The target was the phenylacetic acid degradation protein PaaD, a thioesterase from Nitriliruptoria.

Target sequence: MDTPPPIESRPTFPDDLADVRADLHELFVATPMYATMGISLDRWGPGWAQLSMAPTAATGNLAGSVHGGAAFTLADAAFEVACNSWGRLAVALETTCHYHRPLEIGRVARADGWEVSRGGRTATYRLQVTDDDGTVLISYLALAYRTSRYHVDVDRLPEGWG

Starting nanobody (VHH), numbered sequentially along the chain: EVQLLESGGGEVQPGGSLRLSCAASGFTVSDSLTSWYRQAPGKQREWVSVISREGVIHYAESVKGRFTISRDNAKNTLYLQMSSLRAEDTAVYYCAKMDIDGGVIEKKYWGQGTLVTVKP

A model of the two together, with the target as the first chain:
Amino acid sequence: MDTPPPIESRPTFPDDLADVRADLHELFVATPMYATMGISLDRWGPGWAQLSMAPTAATGNLAGSVHGGAAFTLADAAFEVACNSWGRLAVALETTCHYHRPLEIGRVARADGWEVSRGGRTATYRLQVTDDDGTVLISYLALAYRTSRYHVDVDRLPEGWG
Amino acid sequence: EVQLLESGGGEVQPGGSLRLSCAASGFTVSDSLTSWYRQAPGKQREWVSVISREGVIHYAESVKGRFTISRDNAKNTLYLQMSSLRAEDTAVYYCAKMDIDGGVIEKKYWGQGTLVTVKP
Repeated sequence: MDTPPPIESRPTFPDDLADVRADLHELFVATPMYATMGISLDRWGPGWAQLSMAPTAATGNLAGSVHGGAAFTLADAAFEVACNSWGRLAVALETTCHYHRPLEIGRVARADGWEVSRGGRTATYRLQVTDDDGTVLISYLALAYRTSRYHVDVDRLPEGWG
Repeated sequence: EVQLLESGGGEVQPGGSLRLSCAASGFTVSDSLTSWYRQAPGKQREWVSVISREGVIHYAESVKGRFTISRDNAKNTLYLQMSSLRAEDTAVYYCAKMDIDGGVIEKKYWGQGTLVTVKP
């Protein structure tokens, strides 16, 4: 099982793309699902994202635990930011979510997603959801389709970017 | 024509308050994603806060709990209420409108800015 790369080794936006990053950030944080679920975008960069959530009683399943759909949503939000982070519009083709342990109401869960491989039309991402002790709650593997559309004018992006 | 006009800037003591206004024309504020940015001398422009068409609000961590974004649909005006001001809040403040269609950022509009100075 792959582990998240150290934060210091992850790609960052160069200074001349700071305005592109700001526009993408505004797009990401305005996503209504994140507000609905109480998801925070903590840190992100090209090909990666870290998000968090403290589930409320509104996410309860029949047994009083956090619903698997809420847990999935946190992982999927991290995937969404990571695969769209280059500025090219990307959509999910396939996801695999393994539930190792339930999330707990009122306890912060953290999603960390990173790019494994990126091609012309597809890219592969791994994600983990952990609790505040670092215990892995969810493993998530995703395949993104990279569309021909961009979130920003492609002329704002250097050749070979993303 | 889309226009954004900021006002309400000025000098203030640390711990003080100001309310910035952004009068909008050529579009309806409540139908748009609108935001505040700021630019301190010698620094890059940074995002401060956003309110979506649906009323979803977010803040930069540095201002959370001290600043409040709001809008008045009857006046077509965006506001930023600033409290507990600090020296690091000194900047030119800009309002912005971002047009999004299908996940694509079509265009971003900026006001001319209003200066906020927090005395040391």

All structures and binding outcomes here are computed predictions, not measurements.

In the first trial, L33K+I105R was predicted to render the binder far less potent than the starting baseline. Binder L33 in CDR1 had rested against target E26 and A30, while I105 in CDR3 had contacted target D23 and H151 and formed a backbone-to-backbone hydrogen bond with the latter. The variant could not be placed reliably on the target. Charged side chains may have suited these packing sites poorly, but the mutations were not tested separately.

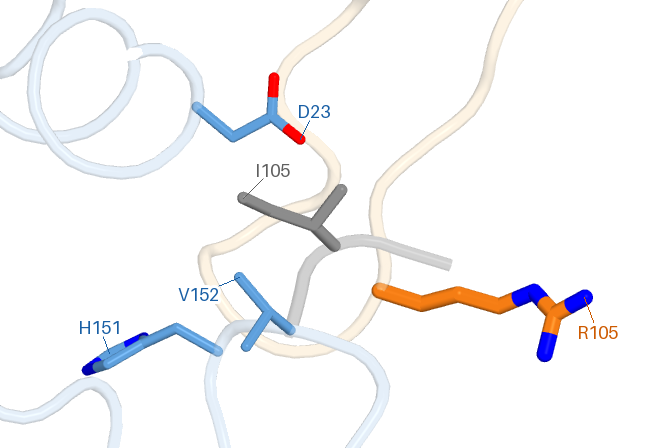
Binder I105R near target D23, H151 and V152, with the old side chain in gray, the new one in orange and target residues in blue. Each close-up shows one of several predicted models, with close polar atoms joined by dashes; the text follows the consensus of the predictions, so the two can differ.

The modelled effect of I105T was a large reduction in target engagement. No dependable binding arrangement emerged. Threonine keeps the branching of isoleucine but is shorter and polar, suggesting that nonpolar bulk against target D23 and H151 mattered.

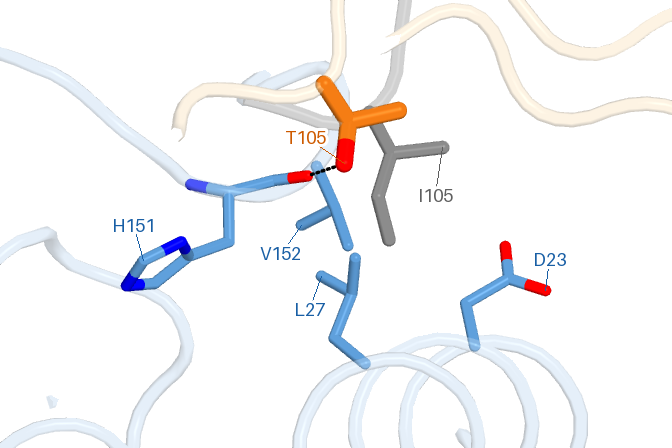
Binder I105T with target D23, L27, H151 and V152.

For the G102I variant, computed affinity fell far below the baseline. Binder G102 in CDR3 had only grazed target L89 and R149, and the variant's placement was uncertain, so the contacts did not explain the loss. A side chain branching so close to the backbone may have distorted the loop.

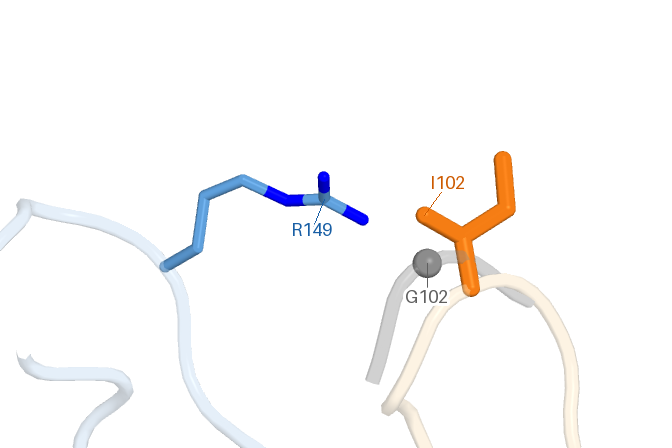
Binder G102I beside target R149.

Predicted affinity for the H58L variant went down. Binder H58 in CDR2 had both leaned on target V29 and hydrogen-bonded to its backbone. Leucine kept the packing but had no polar group to make the bond, which probably accounted for the decline.

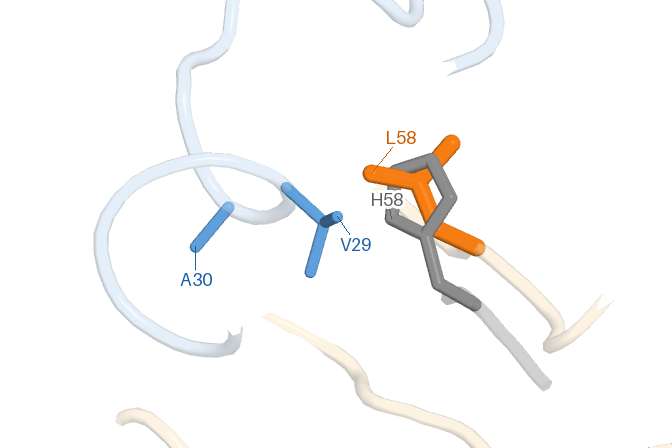
Binder H58L with target V29 and A30.

D101Y+K108H was expected to make the binder much less potent than the baseline. In CDR3, binder K108 had formed salt bridges with target D23 and E26, whereas D101 had scarcely reached target R149. The variant had no well-defined pose. Histidine, shorter than lysine and mostly neutral, would be a poor partner for those acids, although its effect was not isolated.

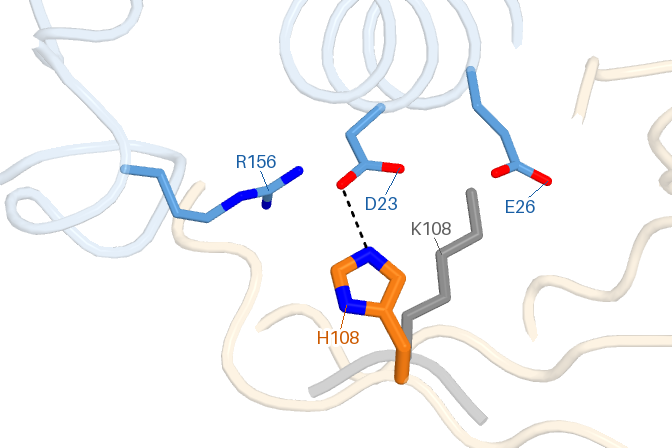
Binder K108H with target D23, E26 and R156.

M98A+D101Y reduced modelled target engagement. Binder M98 in CDR3 had lain against target E26, but alanine made no persistent contact, and Y101 stayed as marginal to target R149 as aspartate had been. Lost packing was therefore the likelier cause. Because this variant kept a defined pose despite D101Y, it also cast suspicion on K108H in the preceding trial.

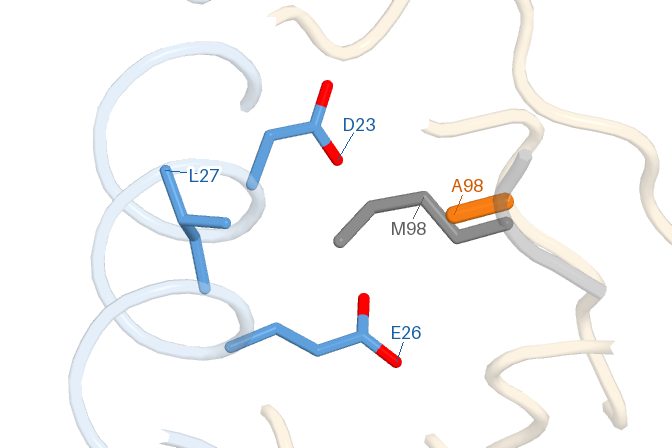
Binder M98A with target D23, E26 and L27.

For M98F+V104I, predicted affinity fell sharply. Both CDR3 residues gained packing: F98 reached target D23 as well as E26, and I104 settled against target R149 and H151, which valine had only brushed. Binder V56 also gained contact with target P32. However, binder Q44 lost its hydrogen bond to the target D15 backbone, and binder K108, now packed against target D23, lost its salt bridge to E26 and lay near the like-charged target R156. These polar penalties apparently outweighed the added packing.

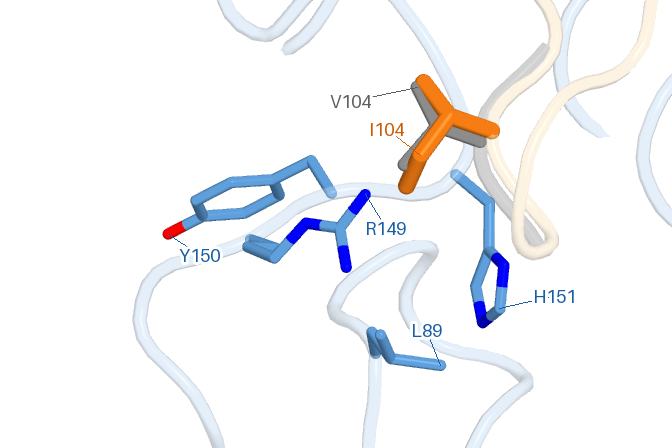
Binder V104I with target L89, R149, Y150 and H151.

Predicted affinity for I105K went down steeply. The isoleucine contacts with target D23 and H151 gave way to an unresolved interface, even though lysine could in principle pair with that aspartate. Together with I105T, this suggested that the site needed hydrophobic packing more than a complementary charge.

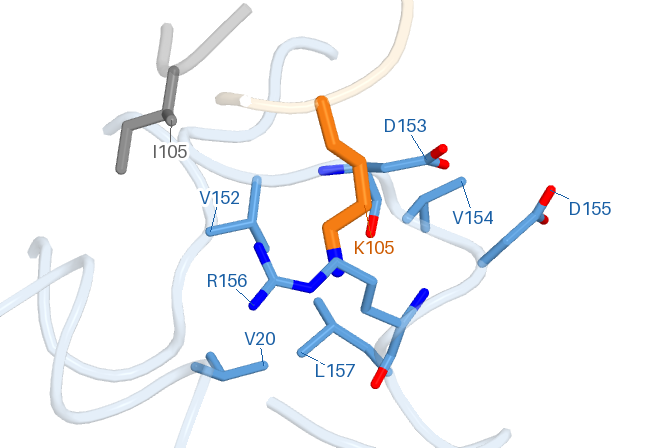
Binder I105K, superimposed on the baseline pose, with target V20 and V152 through L157.

S35K+D101Q was predicted to leave the binder far less potent. Binder S35 in CDR1 had hydrogen-bonded to target E26, while D101 had been peripheral, and the variant found no reliable position. Lysine may have been too long for the space serine occupied, though a contribution from D101Q could not be excluded.

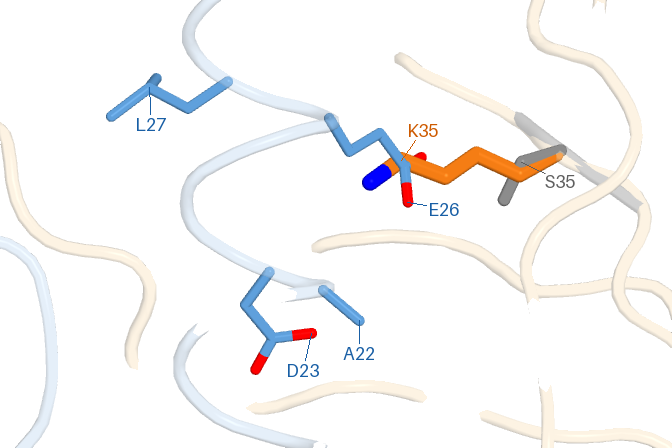
Binder S35K, superimposed on the baseline pose, with target A22, D23, E26 and L27.

With G103H+K108I, computed engagement was greatly reduced. The backbone of binder G103 in CDR3 had hydrogen-bonded to target H151, and K108 had paired with target D23 and E26. No trustworthy complex was obtained. Isoleucine cannot form salt bridges and histidine may have crowded the loop, so either mutation could have been responsible.

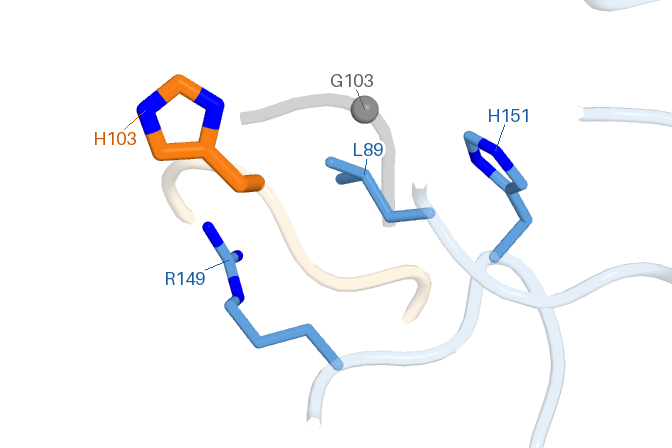
Binder G103H, superimposed on the baseline pose, with target L89, R149 and H151.

For G103D alone, modelled affinity also fell far below the baseline. The pose was again undetermined. Aspartate retains the backbone groups needed to bond with target H151, so the loss suggested that the small size or conformational freedom of glycine made that contact possible.

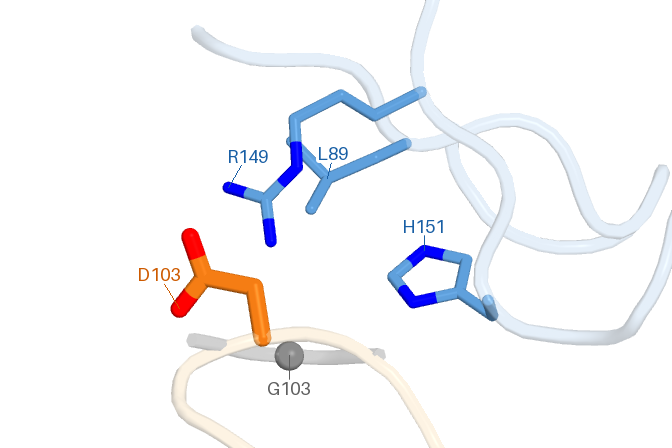
Binder G103D, superimposed on the baseline pose, with target L89, R149 and H151.

Predicted affinity for V56L+G102L went down. In CDR2, binder L56 kept the contact valine had made with target A35 and extended to P32, while L102, like glycine, only skimmed target L89 and R149. These contacts did not explain the decline. The pose did survive, unlike with G102I, perhaps because leucine branches farther from the backbone.

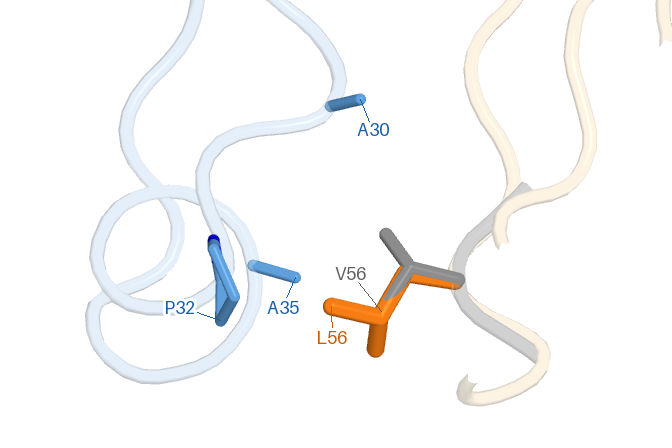
Binder V56L with target A30, P32 and A35.

V56N was predicted to render the binder more potent, and the variant became the new baseline. Asparagine preserved the packing against target A35 and added a hydrogen bond to the backbone of target T31. Its amide probably helped by satisfying a backbone group in this target loop, which neither valine nor leucine could do.

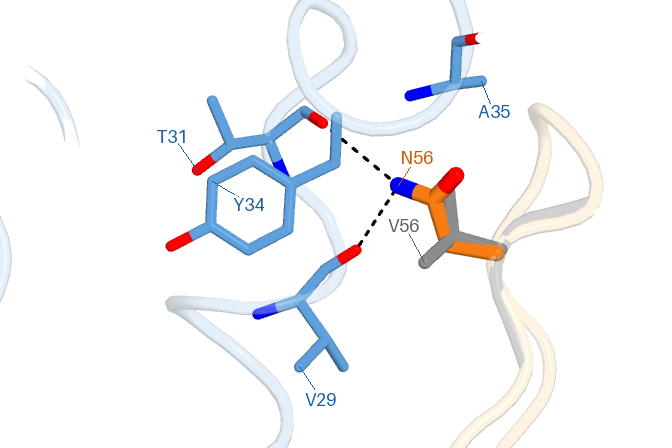
Binder V56N with target V29, T31, Y34 and A35, the earlier binder superimposed on the variant's pose.

The computed effect of S35F, added to V56N, was a large drop in engagement. Phenylalanine pressed against target E26 in place of the serine hydrogen bond, and binder H58 gained contacts with target Y34 and A35. Covering a carboxylate with a nonpolar ring while removing one of its partners was probably costly. The earlier S35K pair was likewise consistent with a need for a small polar residue here.

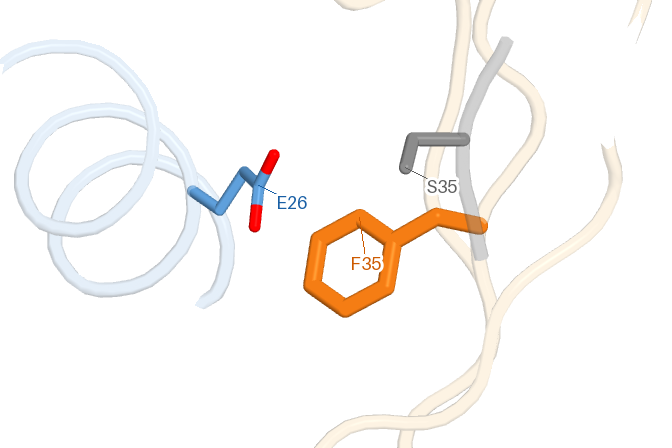
Binder S35F beside target E26.

For H58N+I100Y, predicted affinity rose, and both mutations joined V56N in the baseline. Binder H58 had by now only packed against target V29; asparagine kept that contact and hydrogen-bonded to target H25 and the L41 backbone. In CDR3, Y100 reached target A30 as well as L27, which isoleucine had already touched. Elsewhere, binder W47 gained a hydrogen bond to target E26, and binder V50 and N56 closed onto target V29, although binder M98 lost contact with target D23. The richer polar network plausibly helped, but neither mutation could be credited alone.

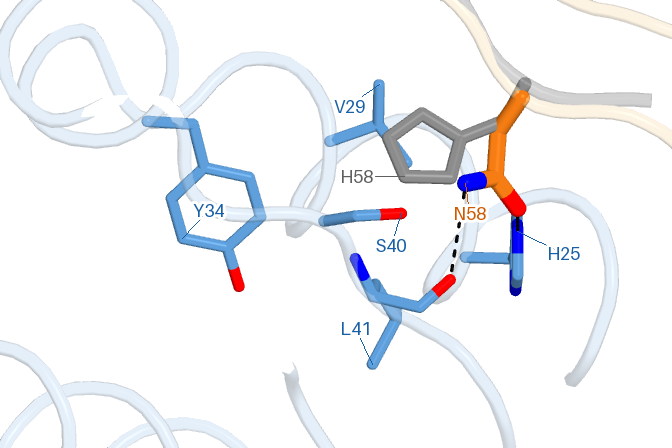
Binder H58N with target H25, V29, Y34, S40 and L41.

Predicted affinity for N58S+Y100M went up, and this variant replaced the baseline. Binder S58 gave up the bond to target L41 but kept the one to H25, and it packed against both H25 and V29. Binder M100 retained target L27 while releasing A30, and binder M98 regained target D23. The smaller serine and more flexible methionine may have allowed a closer fit, though their contributions were not separated.

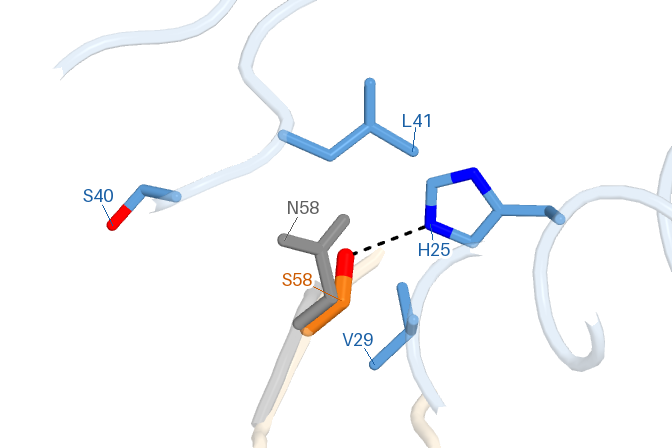
Binder N58S with target H25, V29, S40 and L41.

L33V was expected to make the binder far less potent than that baseline. Leucine had spanned target E26 and A30, whereas valine held no lasting contact. The binder shifted, separating its M98 from target D23 and its M100 from target L27. The reach of leucine thus appeared to support the neighboring CDR3 contacts too.

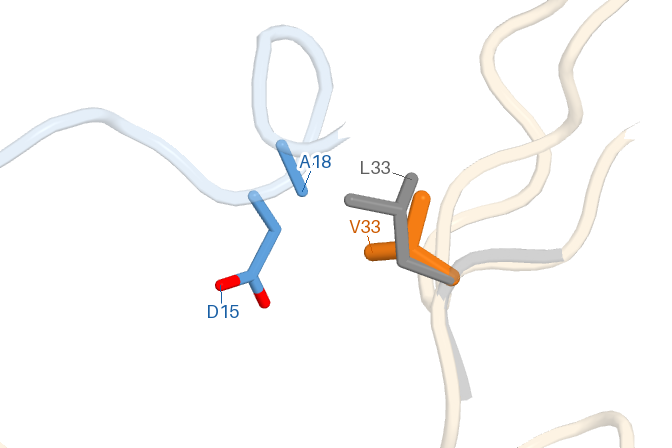
Binder L33V with target D15 and A18, the earlier binder superimposed on the variant's pose.

The best design overall carried V56N+H58S+I100M relative to the start. It was predicted to bind far better than the starting nanobody, and its interface was modelled with confidence.

Final sequence: EVQLLESGGGEVQPGGSLRLSCAASGFTVSDSLTSWYRQAPGKQREWVSVISREGNISYAESVKGRFTISRDNAKNTLYLQMSSLRAEDTAVYYCAKMDMDGGVIEKKYWGQGTLVTVKP

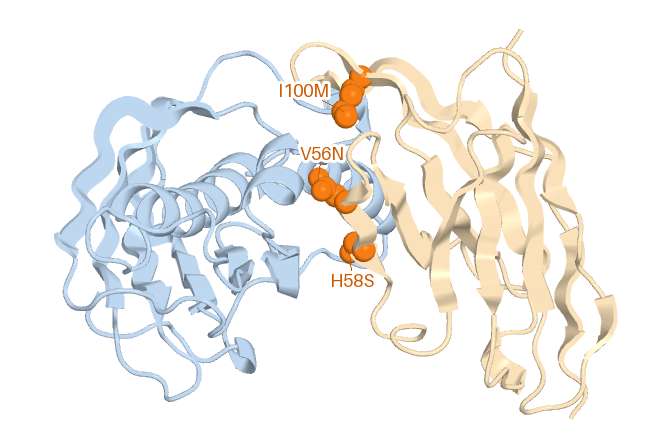
The whole final complex, with the target in pale blue, the binder in pale orange and the side chains changed by V56N+H58S+I100M as orange spheres.

Taken together, the predictions favored a binder that surrounded the target helix bearing D23 and E26 with polar partners and well-fitted packing. Target E26 took hydrogen bonds from binder S35 and the framework residues Y37 and W47, while the positive binder K108 bridged both acids. Around these, the models preferred aliphatic or methionine side chains with enough reach: binder L33 against target E26 and A30, M98 and M100 against target L27, and I105 against target D23. In CDR2 they favored compact hydrogen-bonding residues, with binder N56 engaging the target backbone at V29, T31 and A35, and S58 engaging target H25. Backbone bonds from binder G103 and I105 to target H151 held CDR3 in place.

The changes to avoid, by these predictions, were bulk at binder position 35, a shorter side chain at 33, leucine at 58, polar or charged residues at 105, and replacement of the glycines at 102 and 103. Variants altering binder M98 or K108 also fared poorly, though only paired mutations tested them. Added packing did not make up for lost polar contacts with target E26.